# Fitting an antibody to an anti-sigma factor antagonist

How does one set of antibody loops satisfy a surface that is greasy in some places and charged in others? The target, an anti-sigma factor antagonist from Bacteroidota, poses this problem. Its site combines helical leucines and isoleucines, which favor burial, with polar and charged groups that need new partners wherever they lose water.

The target sequence is: MNFSFTQNKSAHVTVFFLQGRLMEKHHATALINEIENALANGCNKFILNLEKLEYLNSTGLGVLISLYTKIRNHSGELILSNISEPVKKLILISKLNSVFTIIENTDDAKKYFQTKPIS

The starting antibody Fv is: VH: EVQLVESGGGLVQPGRSLRLSCAASGFTFGSVEMHWVRQAPGKGLEWVSGISTDGDHADYADSVKGRFTISRDNAKNSLYLQMNSLRAEDTALYYCAKENEDEEIGINPMDYWGQGTLVTVSS VL: DIQMTQSPSSLSASVGDRVTITCRASQSIYTFVNWFQHKPGKAPKLLIYGASFLHSGVPSRFSGSGSGTDFTLTISSLQPEDFATYYCQQDGLTPTKTFGQGTKLEIK

Structure prediction before any mutation:
Amino acid sequence: MNFSFTQNKSAHVTVFFLQGRLMEKHHATALINEIENALANGCNKFILNLEKLEYLNSTGLGVLISLYTKIRNHSGELILSNISEPVKKLILISKLNSVFTIIENTDDAKKYFQTKPIS
Amino acid sequence: EVQLVESGGGLVQPGRSLRLSCAASGFTFGSVEMHWVRQAPGKGLEWVSGISTDGDHADYADSVKGRFTISRDNAKNSLYLQMNSLRAEDTALYYCAKENEDEEIGINPMDYWGQGTLVTVSS
Amino acid sequence: DIQMTQSPSSLSASVGDRVTITCRASQSIYTFVNWFQHKPGKAPKLLIYGASFLHSGVPSRFSGSGSGTDFTLTISSLQPEDFATYYCQQDGLTPTKTFGQGTKLEIK
């Protein structure tokens, strides 16, 4: 299944729902552009819902890291939610579990953004 | 059982063209990205180009952009490198390499390489 | 572009020695580093991927460590067949795959 996504903006949080197989960087160009557009429009709080992301390899992790870096460079924050066991395993073996903020589901991730202390 | 066999190297004058081929066996060719890597005499390894599993997307090192074209024919289990406007600095041993296809772990390094084919560009 | 710088450029050691080769990236590449062994007249051989994972069939005397910008390949007890050039590689973070300049390991 080819990689695709949908999005939903709620309050000051933009949620992207990823699906399919993220294995090649060029398949993520549209997602990167949408995040850039959201950043340009003043959104700096993002959730990637990975519930329907069937497969992610190290190239796909590289995409997620580039999004994380881009968001952080705009003083924003990125949360990953609804991570499957295969994706969680890849993050752990790549030692990226300390880089990403991972929360069980999107509703809890939205709640985290509302209760986060000012840094 | 994995085999990658490069061919098409040779002696060629500057400004001319060559086409390299890599014949693959022992794995599912259409399931992995493929790469060309070269080593000039007395120098280290230099990545040249990579191509997506379906062949629809390719990336190139700056030193070869606009002159080299990577392609693949998944029906023939073959990878190609079209090299146009060759220069003396393109003289190298050219390797074909495959990415690992381990879906369980999801880390995909260049795990098997061929023995290379020598390209010499000399006036 | 991400640059990979290896140290040392060359090194002489005796059989049985512990050998350490380092690789520094020009920016953080997390754990997206591979290590290769290359002997004259042979295909390059994958040793370590993802900074620390040992490729199938590689002897356990080889190990890798590091994250961020600084990475290390270690051979715990050098064997005669380990005489080769070793390369680190940035892989997975950008579309390009950048190799270090290589470290030539010679028997003393």

Numbering is sequential along each chain. Antibody residues are marked VH or VL, and unmarked residues belong to the target. Each variant is made from the current lead, the best design so far, and compared with it. All structures and effects here come from a structural model, so they are likely but have not been verified by measurement.

## The light chain against the helices

What does VL L93M do? It is predicted to bind far worse. The CDR-L3 leucine rests against the target's I65, and its backbone hydrogen bonds to K25. With methionine, the model finds no reliable binding pose. Both side chains are hydrophobic, so the leucine's branched shape may matter.

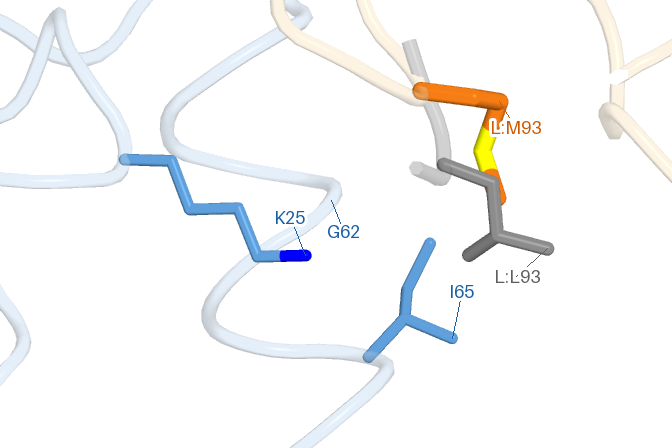
VL L93M near target K25, G62 and I65, with the old side chain in gray, the new one in orange and target residues in blue. Each close-up shows one of several predicted models, with close polar atoms joined by dashes; a bond that most other predictions lack is treated as absent in the text.

How does VL F32I fare in CDR-L1? The predicted result is a strongly destabilized complex. Phenylalanine lies across the target's L61 and I65, while the isoleucine variant cannot be placed with confidence. A shorter, branched side chain probably cannot cover the surface that a flat ring does.

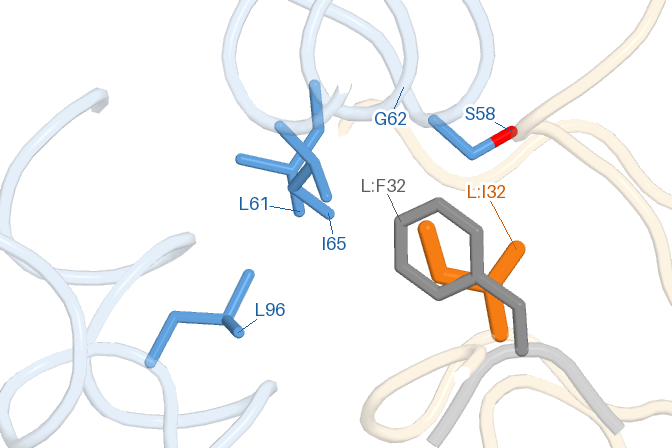
VL F32I with target S58, L61, G62, I65 and L96.

What about VL L93G? This variant is predicted to bind much worse, and its position on the target is uncertain. Glycine could still offer a backbone hydrogen bond to K25, but has no side chain to meet I65. Together with the methionine result, this suggests a need for both bulk and the appropriate shape.

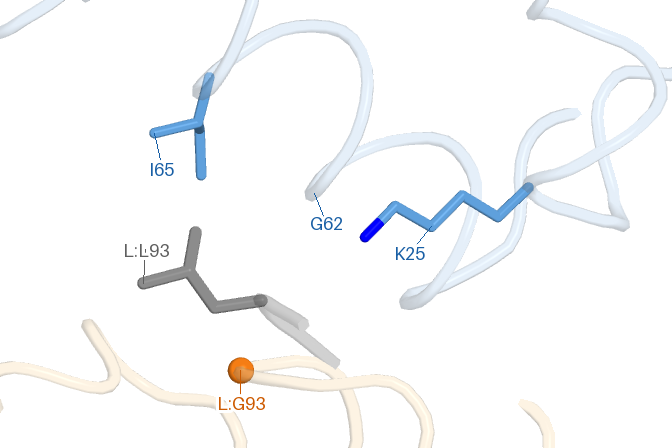
VL L93G with target K25, G62 and I65.

## Around the target's S58

What happens with VH I107M in CDR-H3? It is predicted to destabilize the complex. The isoleucine only grazes the target's S58, L90 and I93, yet the methionine variant has no dependable pose. Such light contact does not explain the loss, though isoleucine might help shape its own loop.

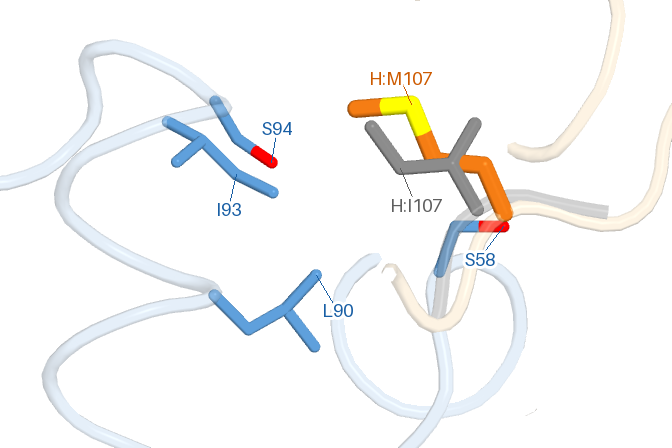
VH I107M with target S58, L90, I93 and S94.

How do VH T53K/G106S and VL F53Y work together? Predicted binding is far worse. In the current lead, VH T53 hydrogen bonds to the target's E24, VH G106 pairs backbone to backbone with S58, and VL F53 leans on I93. The variant yields no trustworthy arrangement. Serine might crowd the close backbone approach that glycine allows, but none of the three mutations can be singled out.

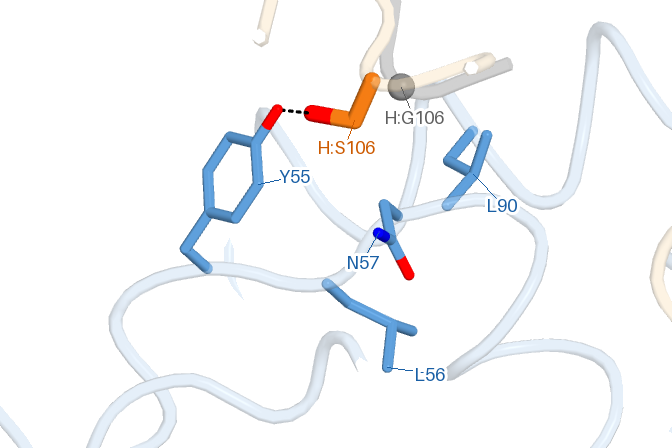
VH G106S with target Y55, L56, N57 and L90.

What comes of VL G92D in CDR-L3? The variant is predicted to bind far better and becomes the current lead. Glycine only brushes the target's K25, S58, T59 and G62. Aspartate nestles against S58 and T59, hydrogen bonding to their side chains and the T59 backbone, while its own backbone bonds to K25. S58 and T59 begin a helix, where exposed backbone NH groups generally welcome a carboxylate, which may explain the gain.

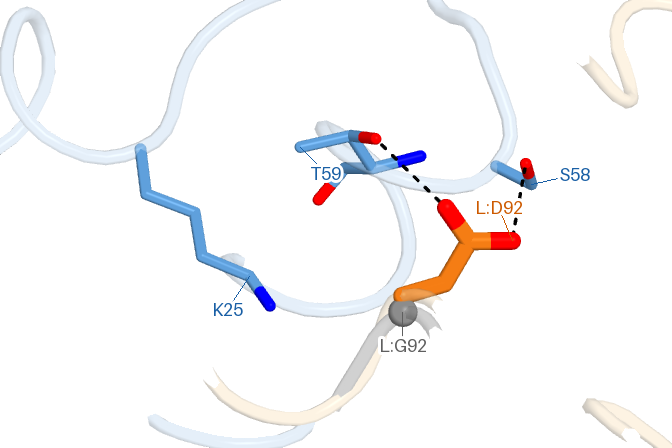
VL G92D with target K25, S58 and T59.

## CDR-H2 and the light-chain loops

What is the effect of VH T53S in CDR-H2? Predicted binding is essentially unchanged, so threonine stays. Serine keeps the side-chain hydrogen bond to the target's E24 and adds one from its backbone. The hydroxyl survives the swap, and the lost methyl group appears to matter little.

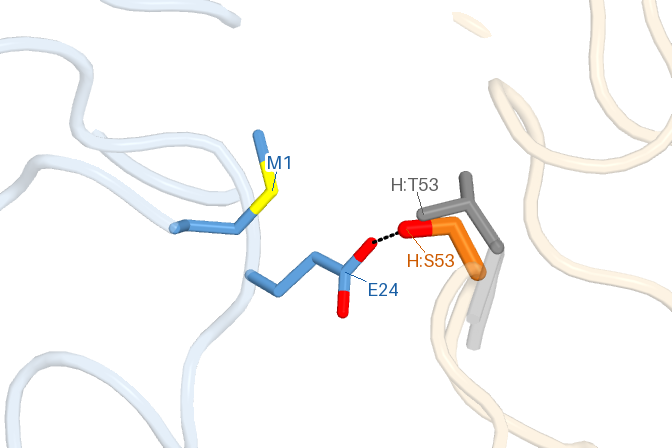
VH T53S with target M1 and E24.

What does combining VH H57Y with VL D91G/T94G do? The trio is predicted to stabilize the complex, and all three mutations are carried forward. The new tyrosine sits against the target's H26, as histidine did. VL position 91 has no lasting target contact before or after, and VL position 94 loses its backbone hydrogen bond to K25.

The neighbors shift too. VL T31 moves its hydrogen bond from the backbone of the target's S94 to that of I93, VL F32 trades I65 for S58 and S94, and VL D92 loses its side-chain bond to S58. The glycines may let the light chain settle differently, but this variant cannot apportion the credit.

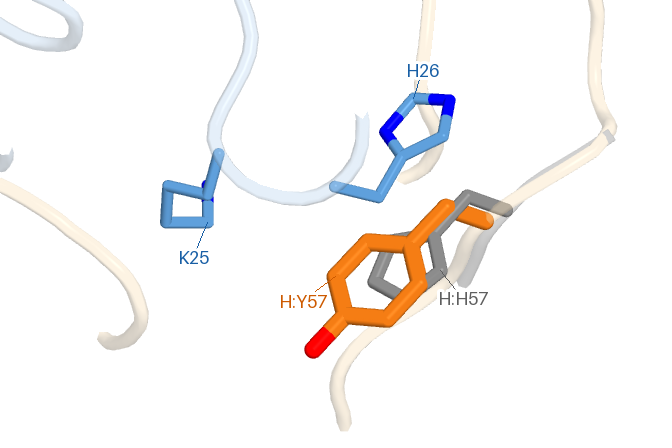
VH H57Y with target K25 and H26.

How does VH T53S behave in this new background? It is predicted to bind about equally well and is not adopted. Threonine here touches E24 and hydrogen bonds to it through both backbone and side chain. Serine keeps only the side-chain bond, suggesting that the other contacts contribute little.

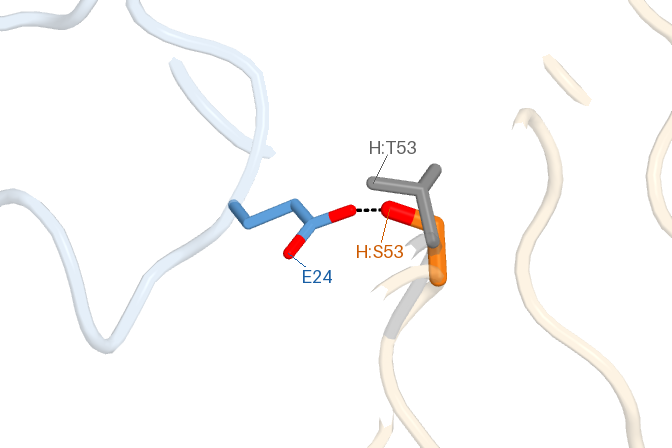
VH T53S with target E24.

What follows from VL D92Y? A large destabilization of the complex is predicted. In the current lead, the aspartate's backbone hydrogen bonds to the target's S58 and to the backbone of T59. With tyrosine, no convincing pose emerges. Glycine was accommodated here and aspartate favored, so the ring is probably too bulky for this close polar approach, and it also removes the charge.

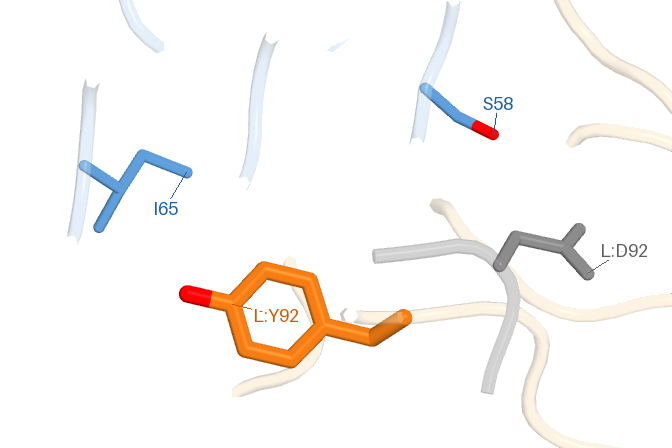
VL D92Y with target S58 and I65.

What does VL T31S change in CDR-L1? It is predicted to bind worse. Serine retains threonine's hydrogen bond to the backbone of the target's I93 and its contact with S94, but no longer lies against K95. A new contact between VH E33 and the like-charged E24 also appears. Threonine's methyl group seems useful here, perhaps by meeting the hydrocarbon stem of the lysine.

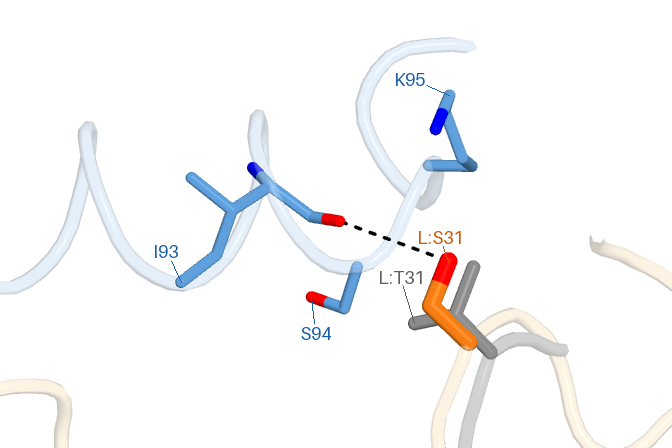
VL T31S with target I93, S94 and K95.

What if VH Y57H restores the original histidine? The complex is predicted to be about as stable, and tyrosine remains. Either ring rests on the target's H26. Elsewhere, VL D92 gains a backbone hydrogen bond to T59, while VH E103 loses its salt bridge with R21. This reversal suggests that the earlier trio's gain came mainly from VL D91G/T94G, although those two are not separated.

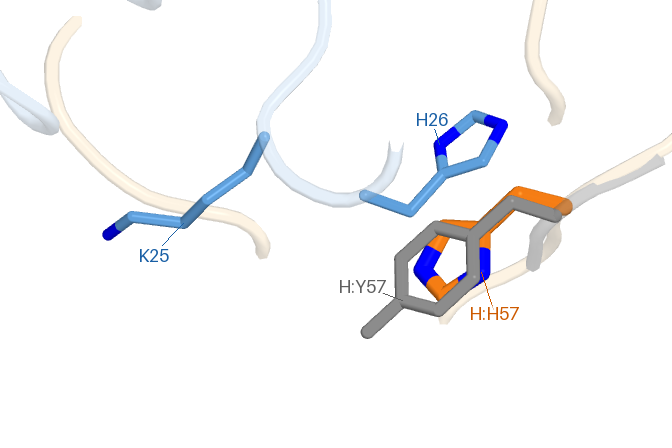
VH Y57H with target K25 and H26.

Where does VH T53N leave the design? Predicted binding hardly moves, and the current lead stands. Asparagine gives up threonine's contacts with E24 and forms no stable replacement. The acidic VH D54 also no longer sits near E24, so relief of repulsion might offset the loss. Alternatively, those hydrogen bonds may simply be worth little.

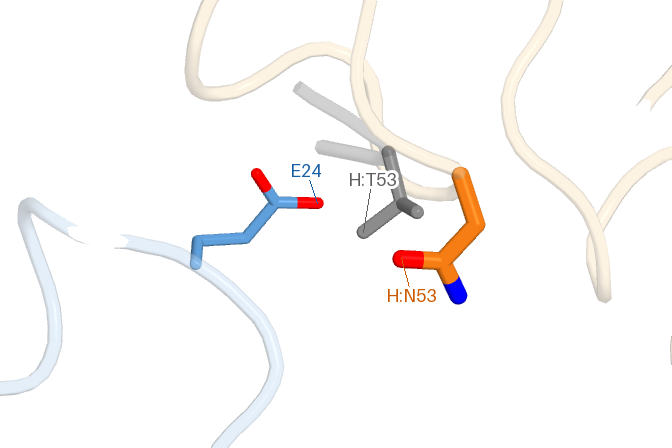
VH T53N with target E24.

## The edges of the CDR3 loops

How does VH I105W fare in CDR-H3? The variant is predicted to bind worse. Isoleucine just skims the target's L90 and I93, whereas tryptophan presses against K89 and I93. The added contact does not account for the outcome, though fitting so large a ring may strain the loop.

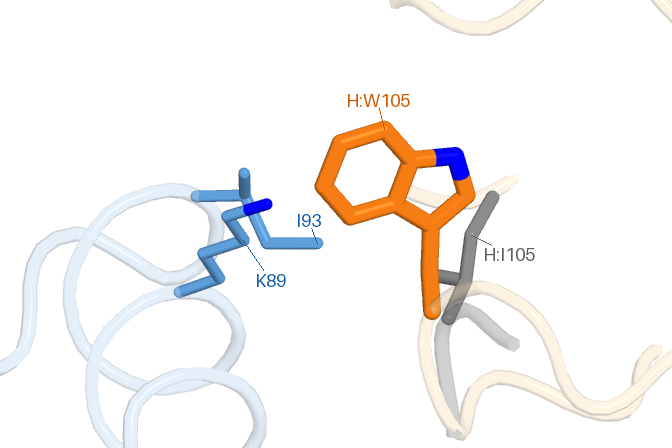
VH I105W with target K89 and I93.

What results from VL P95E in CDR-L3? It is predicted to stabilize the complex and joins the current lead. Proline only glances the target's K25, and glutamate makes no persistent target contact. Across the interface, VH N108 regains the hydrogen bond to N57 seen in the starting design. The effect looks indirect, perhaps through a freer backbone or longer-range attraction to K25, but the contacts leave the cause open.

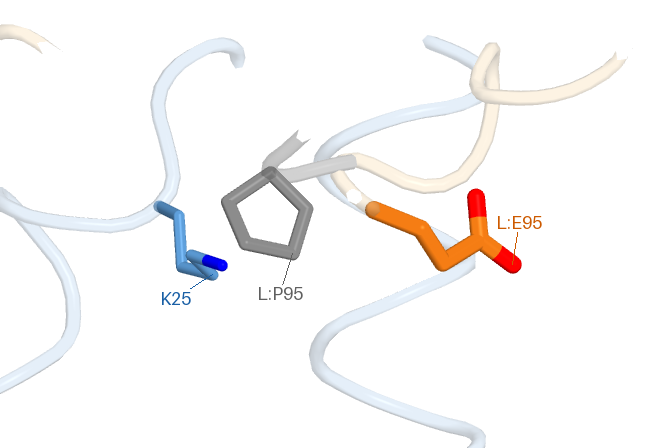
VL P95E with target K25.

## What the target wants

The best design carries VH H57Y and VL D91G/G92D/T94G/P95E. It is predicted to bind far better than the start, with a confidently modelled interface.

Its sequence is: VH: EVQLVESGGGLVQPGRSLRLSCAASGFTFGSVEMHWVRQAPGKGLEWVSGISTDGDYADYADSVKGRFTISRDNAKNSLYLQMNSLRAEDTALYYCAKENEDEEIGINPMDYWGQGTLVTVSS VL: DIQMTQSPSSLSASVGDRVTITCRASQSIYTFVNWFQHKPGKAPKLLIYGASFLHSGVPSRFSGSGSGTDFTLTISSLQPEDFATYYCQQGDLGETKTFGQGTKLEIK

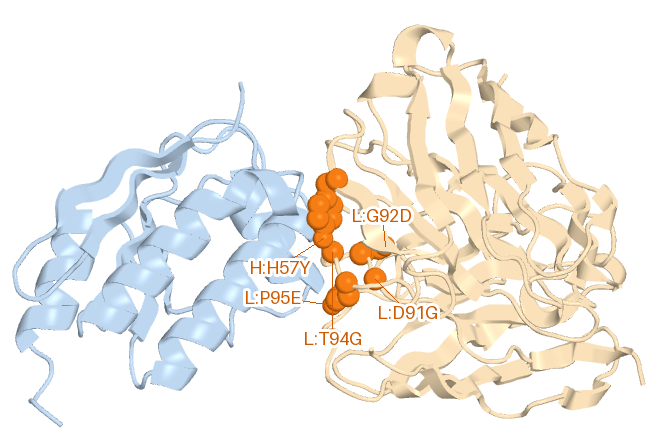
The whole final complex, with the target in pale blue, the antibody in pale orange and side chains that differ from the start as orange spheres.

The predictions favor a well-fitted light chain over the target's helices: leucine at VL 93 against L61, G62 and I65, phenylalanine at VL 32 against S58, L61 and S94, and threonine at VL 31 beside I93, S94 and K95. Aspartate at VL 92, next to S58 and T59, brings the largest predicted gain. Around it, glycines at VL 91 and 94 and glutamate at VL 95 are favored, apparently for indirect reasons.

VL Y30 on I65 and L96, and VL F53 on I93, extend the hydrophobic cover. CDR-H3 supplies polar partners, with VH E103 at R21, the VH G106 backbone at S58 and VH N108 at N57. None of these five is tested alone. CDR-H2 is more forgiving, accepting threonine, serine or asparagine at VH 53 and either histidine or tyrosine at VH 57.

The predictions argue against methionine or glycine at VL 93, isoleucine at VL 32, serine at VL 31, tyrosine at VL 92, and replacing the isoleucines at VH 105 and 107 with tryptophan and methionine, respectively. They favor close-fitting hydrophobic shapes on the helices and a compact acidic side chain where the S58 helix begins.